The starting design was a 69-residue minibinder against an exonuclease from Bacteria candidate phyla.

Target sequence: MSLFLDIETDFHQNITVLGFYSESTGFQQIVGRDITKARISRLLPKPIIKDPGEAAGPNLRGLYTFNGHCFDLPVIRKRLGLDLREKYDSIDLRYLCKKQGLAGGQKAIEKMLGIGRDLPDMDGRDALYLWHNYIEYGSIGSLNTLLAYNQEDVMNMVRIKEIVEKMSNAIKPYQVYVV

Starting binder sequence: MVDLDRYDPEERKIVEALLREMAEEYKLVPPGSPMEDVLEEFKDFDPDDQKSLSNYVQVKREEEARRRQ

This is the structural model for those sequences.
């Protein structure tokens, strides 16, 4: 019952793409001027979940970002007036990975975990220029590449979360012993 | 590595508060650890991390400026 979210911005910190994934909604993406508080609030899965047998209080849906506590979520709060970190059980995968000894940015961690990318040479700077090319020159190819990059970031976080949480819960009885 | 020299004293307080929150929440350091131990946990910061941190500082400074008006 998890929500994964990633944003792209332009050179002025305006949100250009907001992508998210959950089991109930699938992957969804909102672009440019369509990114509003009202639309995001309507499209995101509800923050409150109840588990069977819960003794007290609602469980909050996990909101997973990569570096989102210092970037994505503050930008969303500033630009949309929407404080997602207060609405969801917010988890920053960068630091969950760091607890497991995995250092570096999302691409570095993906490489360490054996997660592949279709766009391995792209970075956040390239994403800025893709949006600029779309806005300035009408390049639909640049927009489509930016959307694919954002989707890849979101969907790869699902894999990272699965692997890292298994590492946190690992029990060593299946360790191979030399006899 | 976190480059604290780019920040004024008020901005450094914002940075240190964020980094302590993250290190303690994810149990990278014991609660109440000295700031030097907290900073050691973030020595792997790269330029993208540094940019994100500066963005966070800007957001927090803008929020404080609004409260004073």

All structures and binding effects described here were computed, not measured in the laboratory.

From the binder's first helix, M22 and Y26 lay against a patch formed by target H69, D92, Y95 and L96, while E21 and E25 paired with target R85. Binder F42 in the second helix met target Y95, and loop residue D44 bridged target R94 and K98. The third helix ran along target C70, F71 and P74, with acidic side chains reaching target R94, K78 and R77. Each mutant was built on the template, the best design so far, and compared with it.

## Mutant 1

With E25Q, D49N and E62R, the binder's predicted hold on the target loosened greatly. The three acids had formed salt bridges with target R85, R94 and K78, respectively. No reliable pose emerged, perhaps because two charges were removed and one reversed opposite a basic surface.

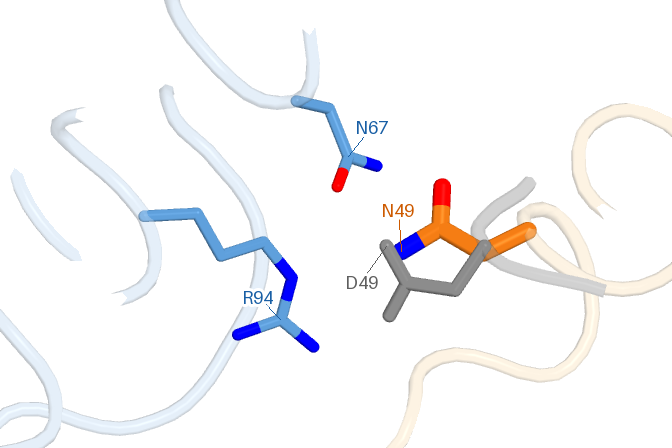
D49N overlaid on the template pose near target N67 and R94, with the old side chain gray, the new one orange and target residues blue. Here and below, any dashes link polar atoms that lie close in one sampled model; the text follows the consensus of the predictions, so the two can differ.

## Mutant 2

L28M with Y56W appeared highly detrimental to predicted binding. Binder L28 had rested on target K98 and K99, and Y56 on target C70 and P74. The larger indole may have fitted poorly, but the complex was too uncertain to show this.

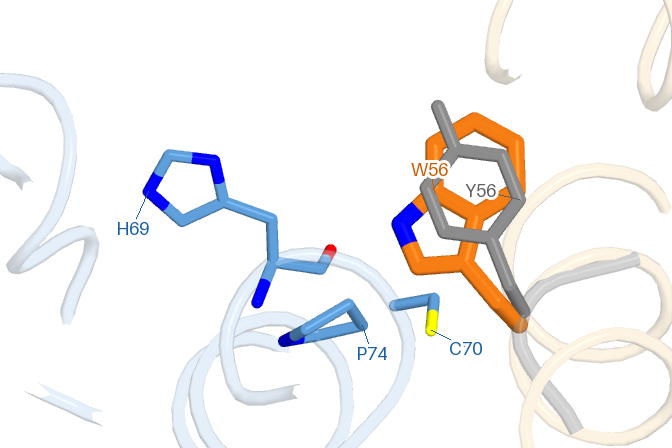
Y56W overlaid on the template pose near target H69, C70 and P74.

## Mutant 3

Given L28D and Y56H, the model expected sharply diminished binding and could not place the binder reliably. Both replacements were more polar, which may have weakened packing against the target's lysine chains and P74.

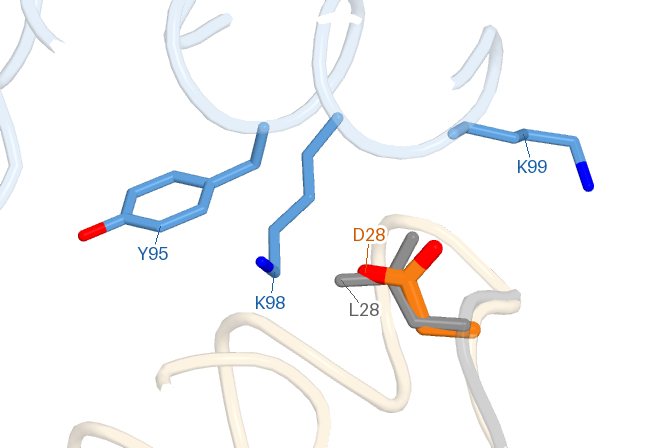
L28D overlaid on the template pose near target Y95, K98 and K99.

## Mutant 4

With E41A, D44T and D46E, the modelled hold became far weaker, leaving no dependable pose. Binder E41 had bonded to target K98 through its backbone, and D46 had no lasting contact. The likeliest cost was therefore at D44, whose two salt bridges threonine could not reproduce.

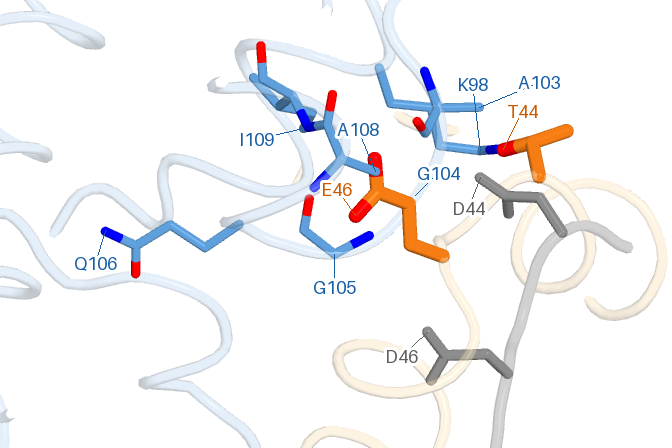
D44T and D46E overlaid on the template pose near target K98, A103, G104 and G105.

## Mutant 5

L28Y with S52G appeared very harmful to computed binding. Tyrosine added bulk to the loop facing target K98 and K99, while glycine may have destabilized the third helix where S52 had grazed target N67, C70 and F71. The pose was too doubtful to test either idea.

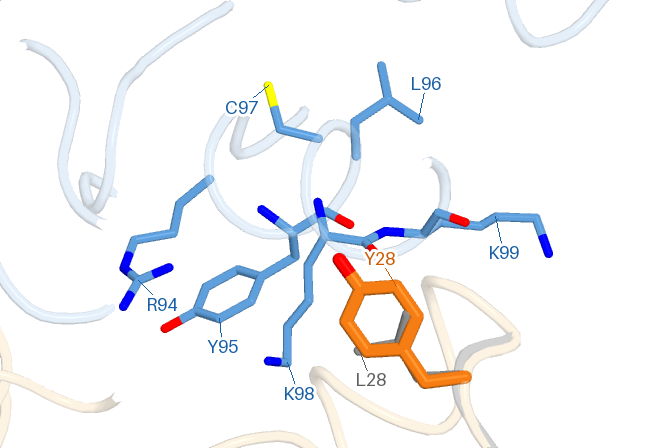
L28Y overlaid on the template pose near target Y95, K98 and K99.

## Mutant 6

Given Y26L and K27L, the model expected much poorer binding, and the placement was uncertain. Binder K27 had only brushed target K99, whereas Y26 had hydrogen-bonded to the backbone of target D92 and packed against Y95 and L96. Losing that ring and hydroxyl probably mattered more.

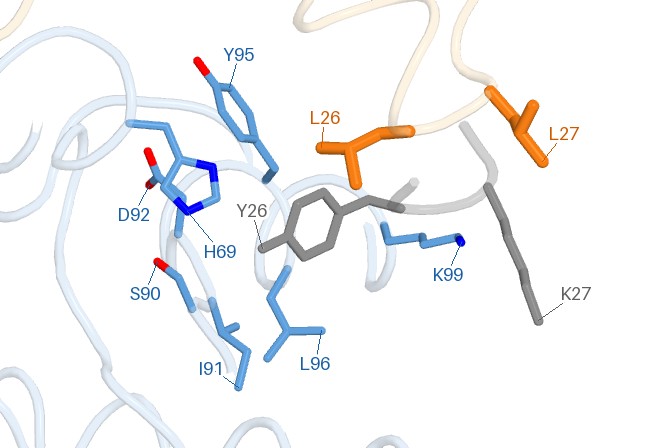
Y26L and K27L near target D92, Y95, L96 and K99.

## Mutant 7

With Y26N and E41W, the predicted grip slackened severely, and no trustworthy pose remained. Asparagine can form hydrogen bonds but lacks tyrosine's reach toward target D92. The bulky tryptophan near target K98 may also have contributed.

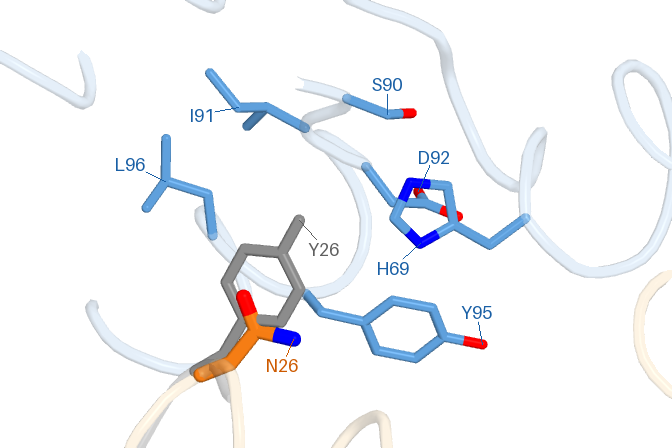
Y26N overlaid on the template pose near target D92, Y95 and L96.

## Mutant 8

E25K with F45Y appeared beneficial to predicted binding, and this mutant became the template. Binder loop residue F45 had scarcely reached target R94 and Y95, but Y45 packed against the arginine and hydrogen-bonded to the tyrosine. At binder position 25, a salt bridge gave way to a like charge near target R85 and a hydrogen bond to the backbone of target S90.

Binder K27 also gained a backbone hydrogen bond to target K99, while Y26 lost its packing against target D92. The new bonds plausibly outweighed the repulsion, though neither mutation was tested alone.

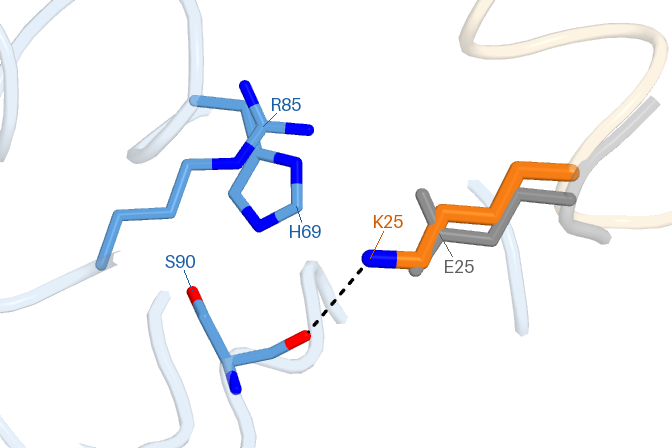
E25K near target H69, R85 and S90.

## Mutant 9

Given E21R, E41N and Y56H, the model expected greatly reduced binding and found no convincing pose. E21R replaced the remaining acidic partner of target R85 with a second positive charge, a likely penalty. Y56H may also have weakened packing against target C70 and P74.

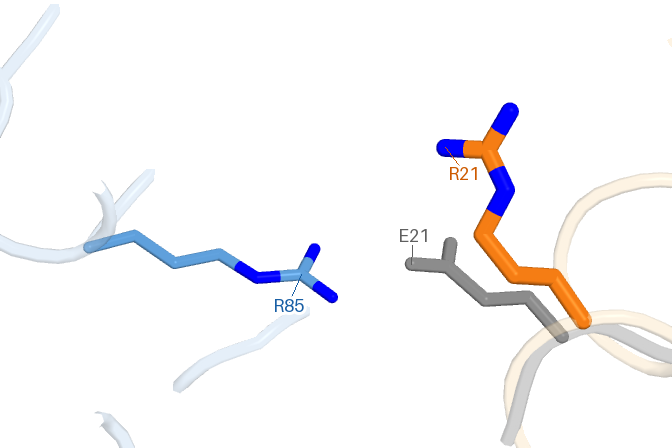
E21R overlaid on the template pose near target R85.

## Mutant 10

With Y26T, L28F and E62T, the computed hold loosened. The binder adopted a different pose, in which none of the new residues kept steady contact. Their predecessors had engaged target D92, Y95, L96, K98, K99 and K78, which suggested that they helped set the orientation.

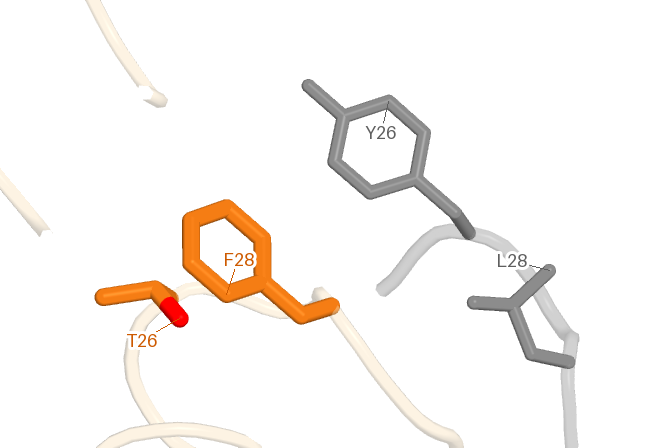
Y26T and L28F with the old binder overlaid on the new pose, and no target residue close enough to draw.

## Mutant 11

F42I with V59W appeared strongly detrimental to modelled binding. Binder I42 lost the ring's contact with target Y95 and only skimmed K98. In the third helix, W59 kept target P74 but exchanged K78 for R77. Despite some new contacts elsewhere, binder D44 lost its bonds to target R94 and G104, so the damage may have been partly indirect.

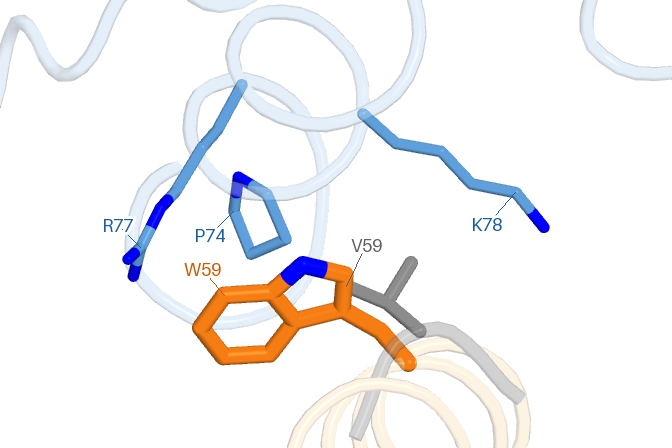
V59W near target P74, R77 and K78.

## Mutant 12

Given E21K and D44V, the model expected far weaker binding, with no reliable placement. The mutations removed the acids paired with target R85, R94 and K98, so lost charge complementarity was a probable cause.

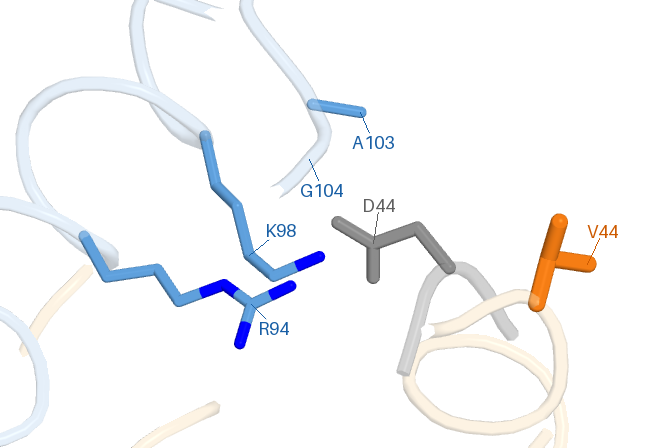
D44V overlaid on the template pose near target R94, K98, A103 and G104.

## Mutant 13

With L18F and N55Y, the predicted hold tightened, and both mutations were carried forward. In the first helix, F18 retained leucine's contact with target C70 and added H69. In the third, Y55 packed against target Q13 and V75, giving up asparagine's contact with target F71 and its hydrogen bonds to target Q13 and the C70 backbone. Broader aromatic surfaces may have repaid those losses.

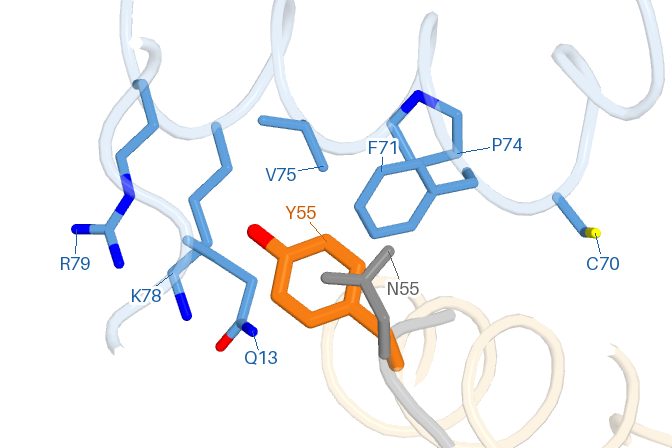
N55Y near target Q13, C70, F71 and V75.

## Mutant 14

E41Q, D49E and V59I together appeared favorable to predicted binding and entered the template. Binder Q41 preserved the backbone bond to target K98. The longer E49 kept the salt bridge to target R94 and also packed against it, while I59 extended from target P74 to V75 and K78.

Binder Y55 gained packing against target F71 and a hydrogen bond to K78. On the other hand, binder K25 lost its bond to target S90, and binder K60 approached the like charge of target R77. Modest enlargement with unchanged chemistry seemed to improve the fit overall.

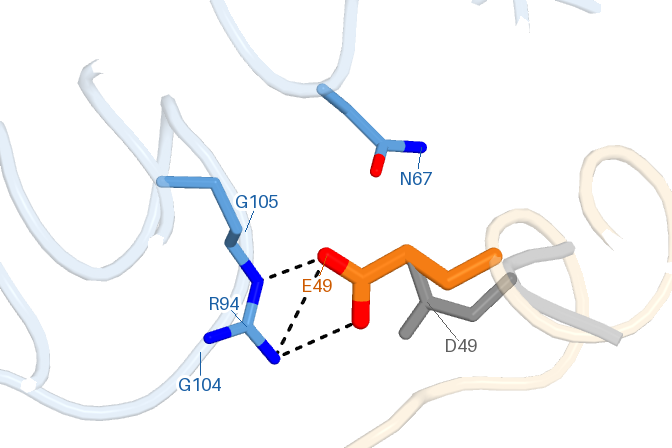
D49E near target N67, R94, G104 and G105.

## Mutant 15

Given F18E and E62F, the model expected heavily diminished binding. Binder E18 gained a salt bridge to target R85 but lost H69, and F62 gave up the bridge to target K78 without finding another partner. Binder Y45 and S52 also lost packing against target R94 and F71, respectively. New polar contacts, including hydrogen bonds to target S90 and N67, apparently could not compensate.

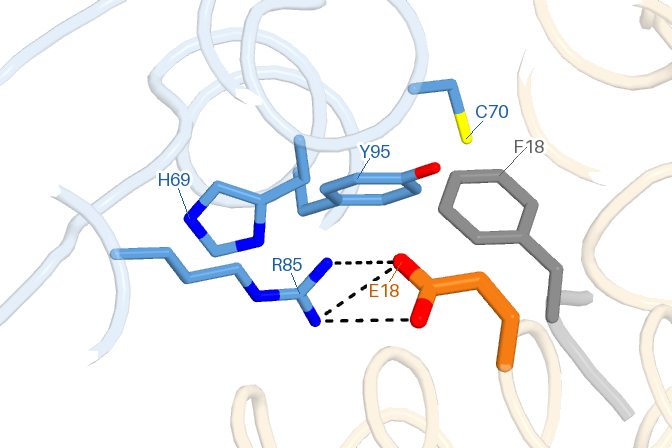
F18E near target H69, C70 and R85.

## Mutant 16

With L39V and S52E, the predicted hold was essentially unchanged, and the template was retained. Binder position 39 made no steady target contact either way. Binder E52 stayed against target F71 and added a hydrogen bond to N67, while D44 gained a backbone bond to target R94. The contacts did not explain why no benefit followed.

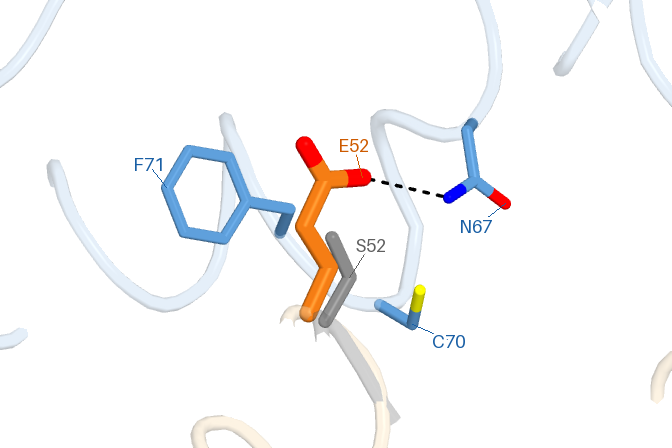
S52E near target N67, C70 and F71.

## Mutant 17

F18T, F42M and Y45Q appeared severely damaging to computed binding, and no credible pose emerged. The three binder rings had covered target H69, C70, R94 and Y95. Removing them together probably cost too much packing, though their individual shares remained unknown.

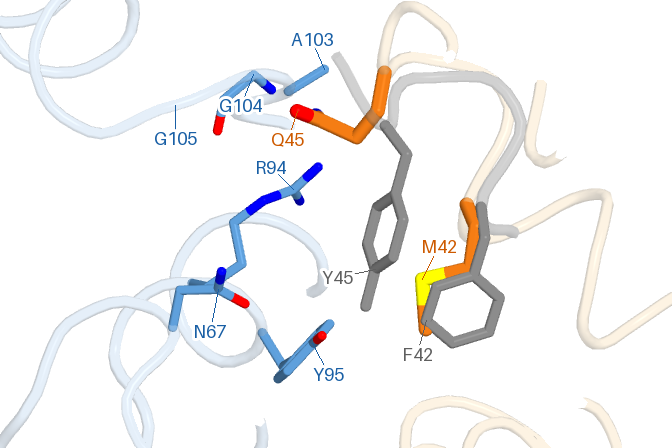
Y45Q and F42M overlaid on the template pose near target R94 and Y95.

## The final design

Mutant 14 was the best overall, with predicted binding far better than at the start and a confidently modelled interface. It carried L18F, E25K, E41Q, F45Y, D49E, N55Y and V59I.

Final binder sequence: MVDLDRYDPEERKIVEAFLREMAEKYKLVPPGSPMEDVLEQFKDYDPDEQKSLSYYVQIKREEEARRRQ

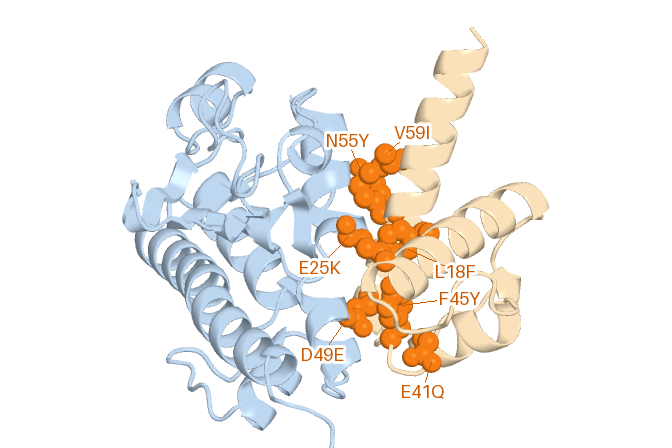
The final complex, with the target pale blue, the binder pale orange and side chains changed from the start as orange spheres.

## What the predictions favored

The predictions favored aromatic packing on two neighboring target patches. Binder F18, Y26, F42 and Y45, together with M22, covered the surface around target H69 and Y95. Binder Y55, Y56 and the aliphatic I59 covered the stretch from target C70 to K78. Leucine at binder position 28 suited target K98 and K99.

Around this packing, they favored acids facing basic residues: binder E21 opposite target R85, D44 opposite R94 and K98, E49 opposite R94, E62 opposite K78 and E63 opposite R77. The acid at binder position 25 was dispensable, at least alongside F45Y, and position 52 accepted serine or glutamate.

They disfavored mutants that removed the acids at binder positions 21, 44, 49 or 62, replaced Y26, L28 or Y56, stripped the rings from 18, 42 or 45, or put tryptophan at 59. Extra polar contacts did not guarantee a predicted gain. Because every mutant combined mutations, each preference for a single position remained an inference.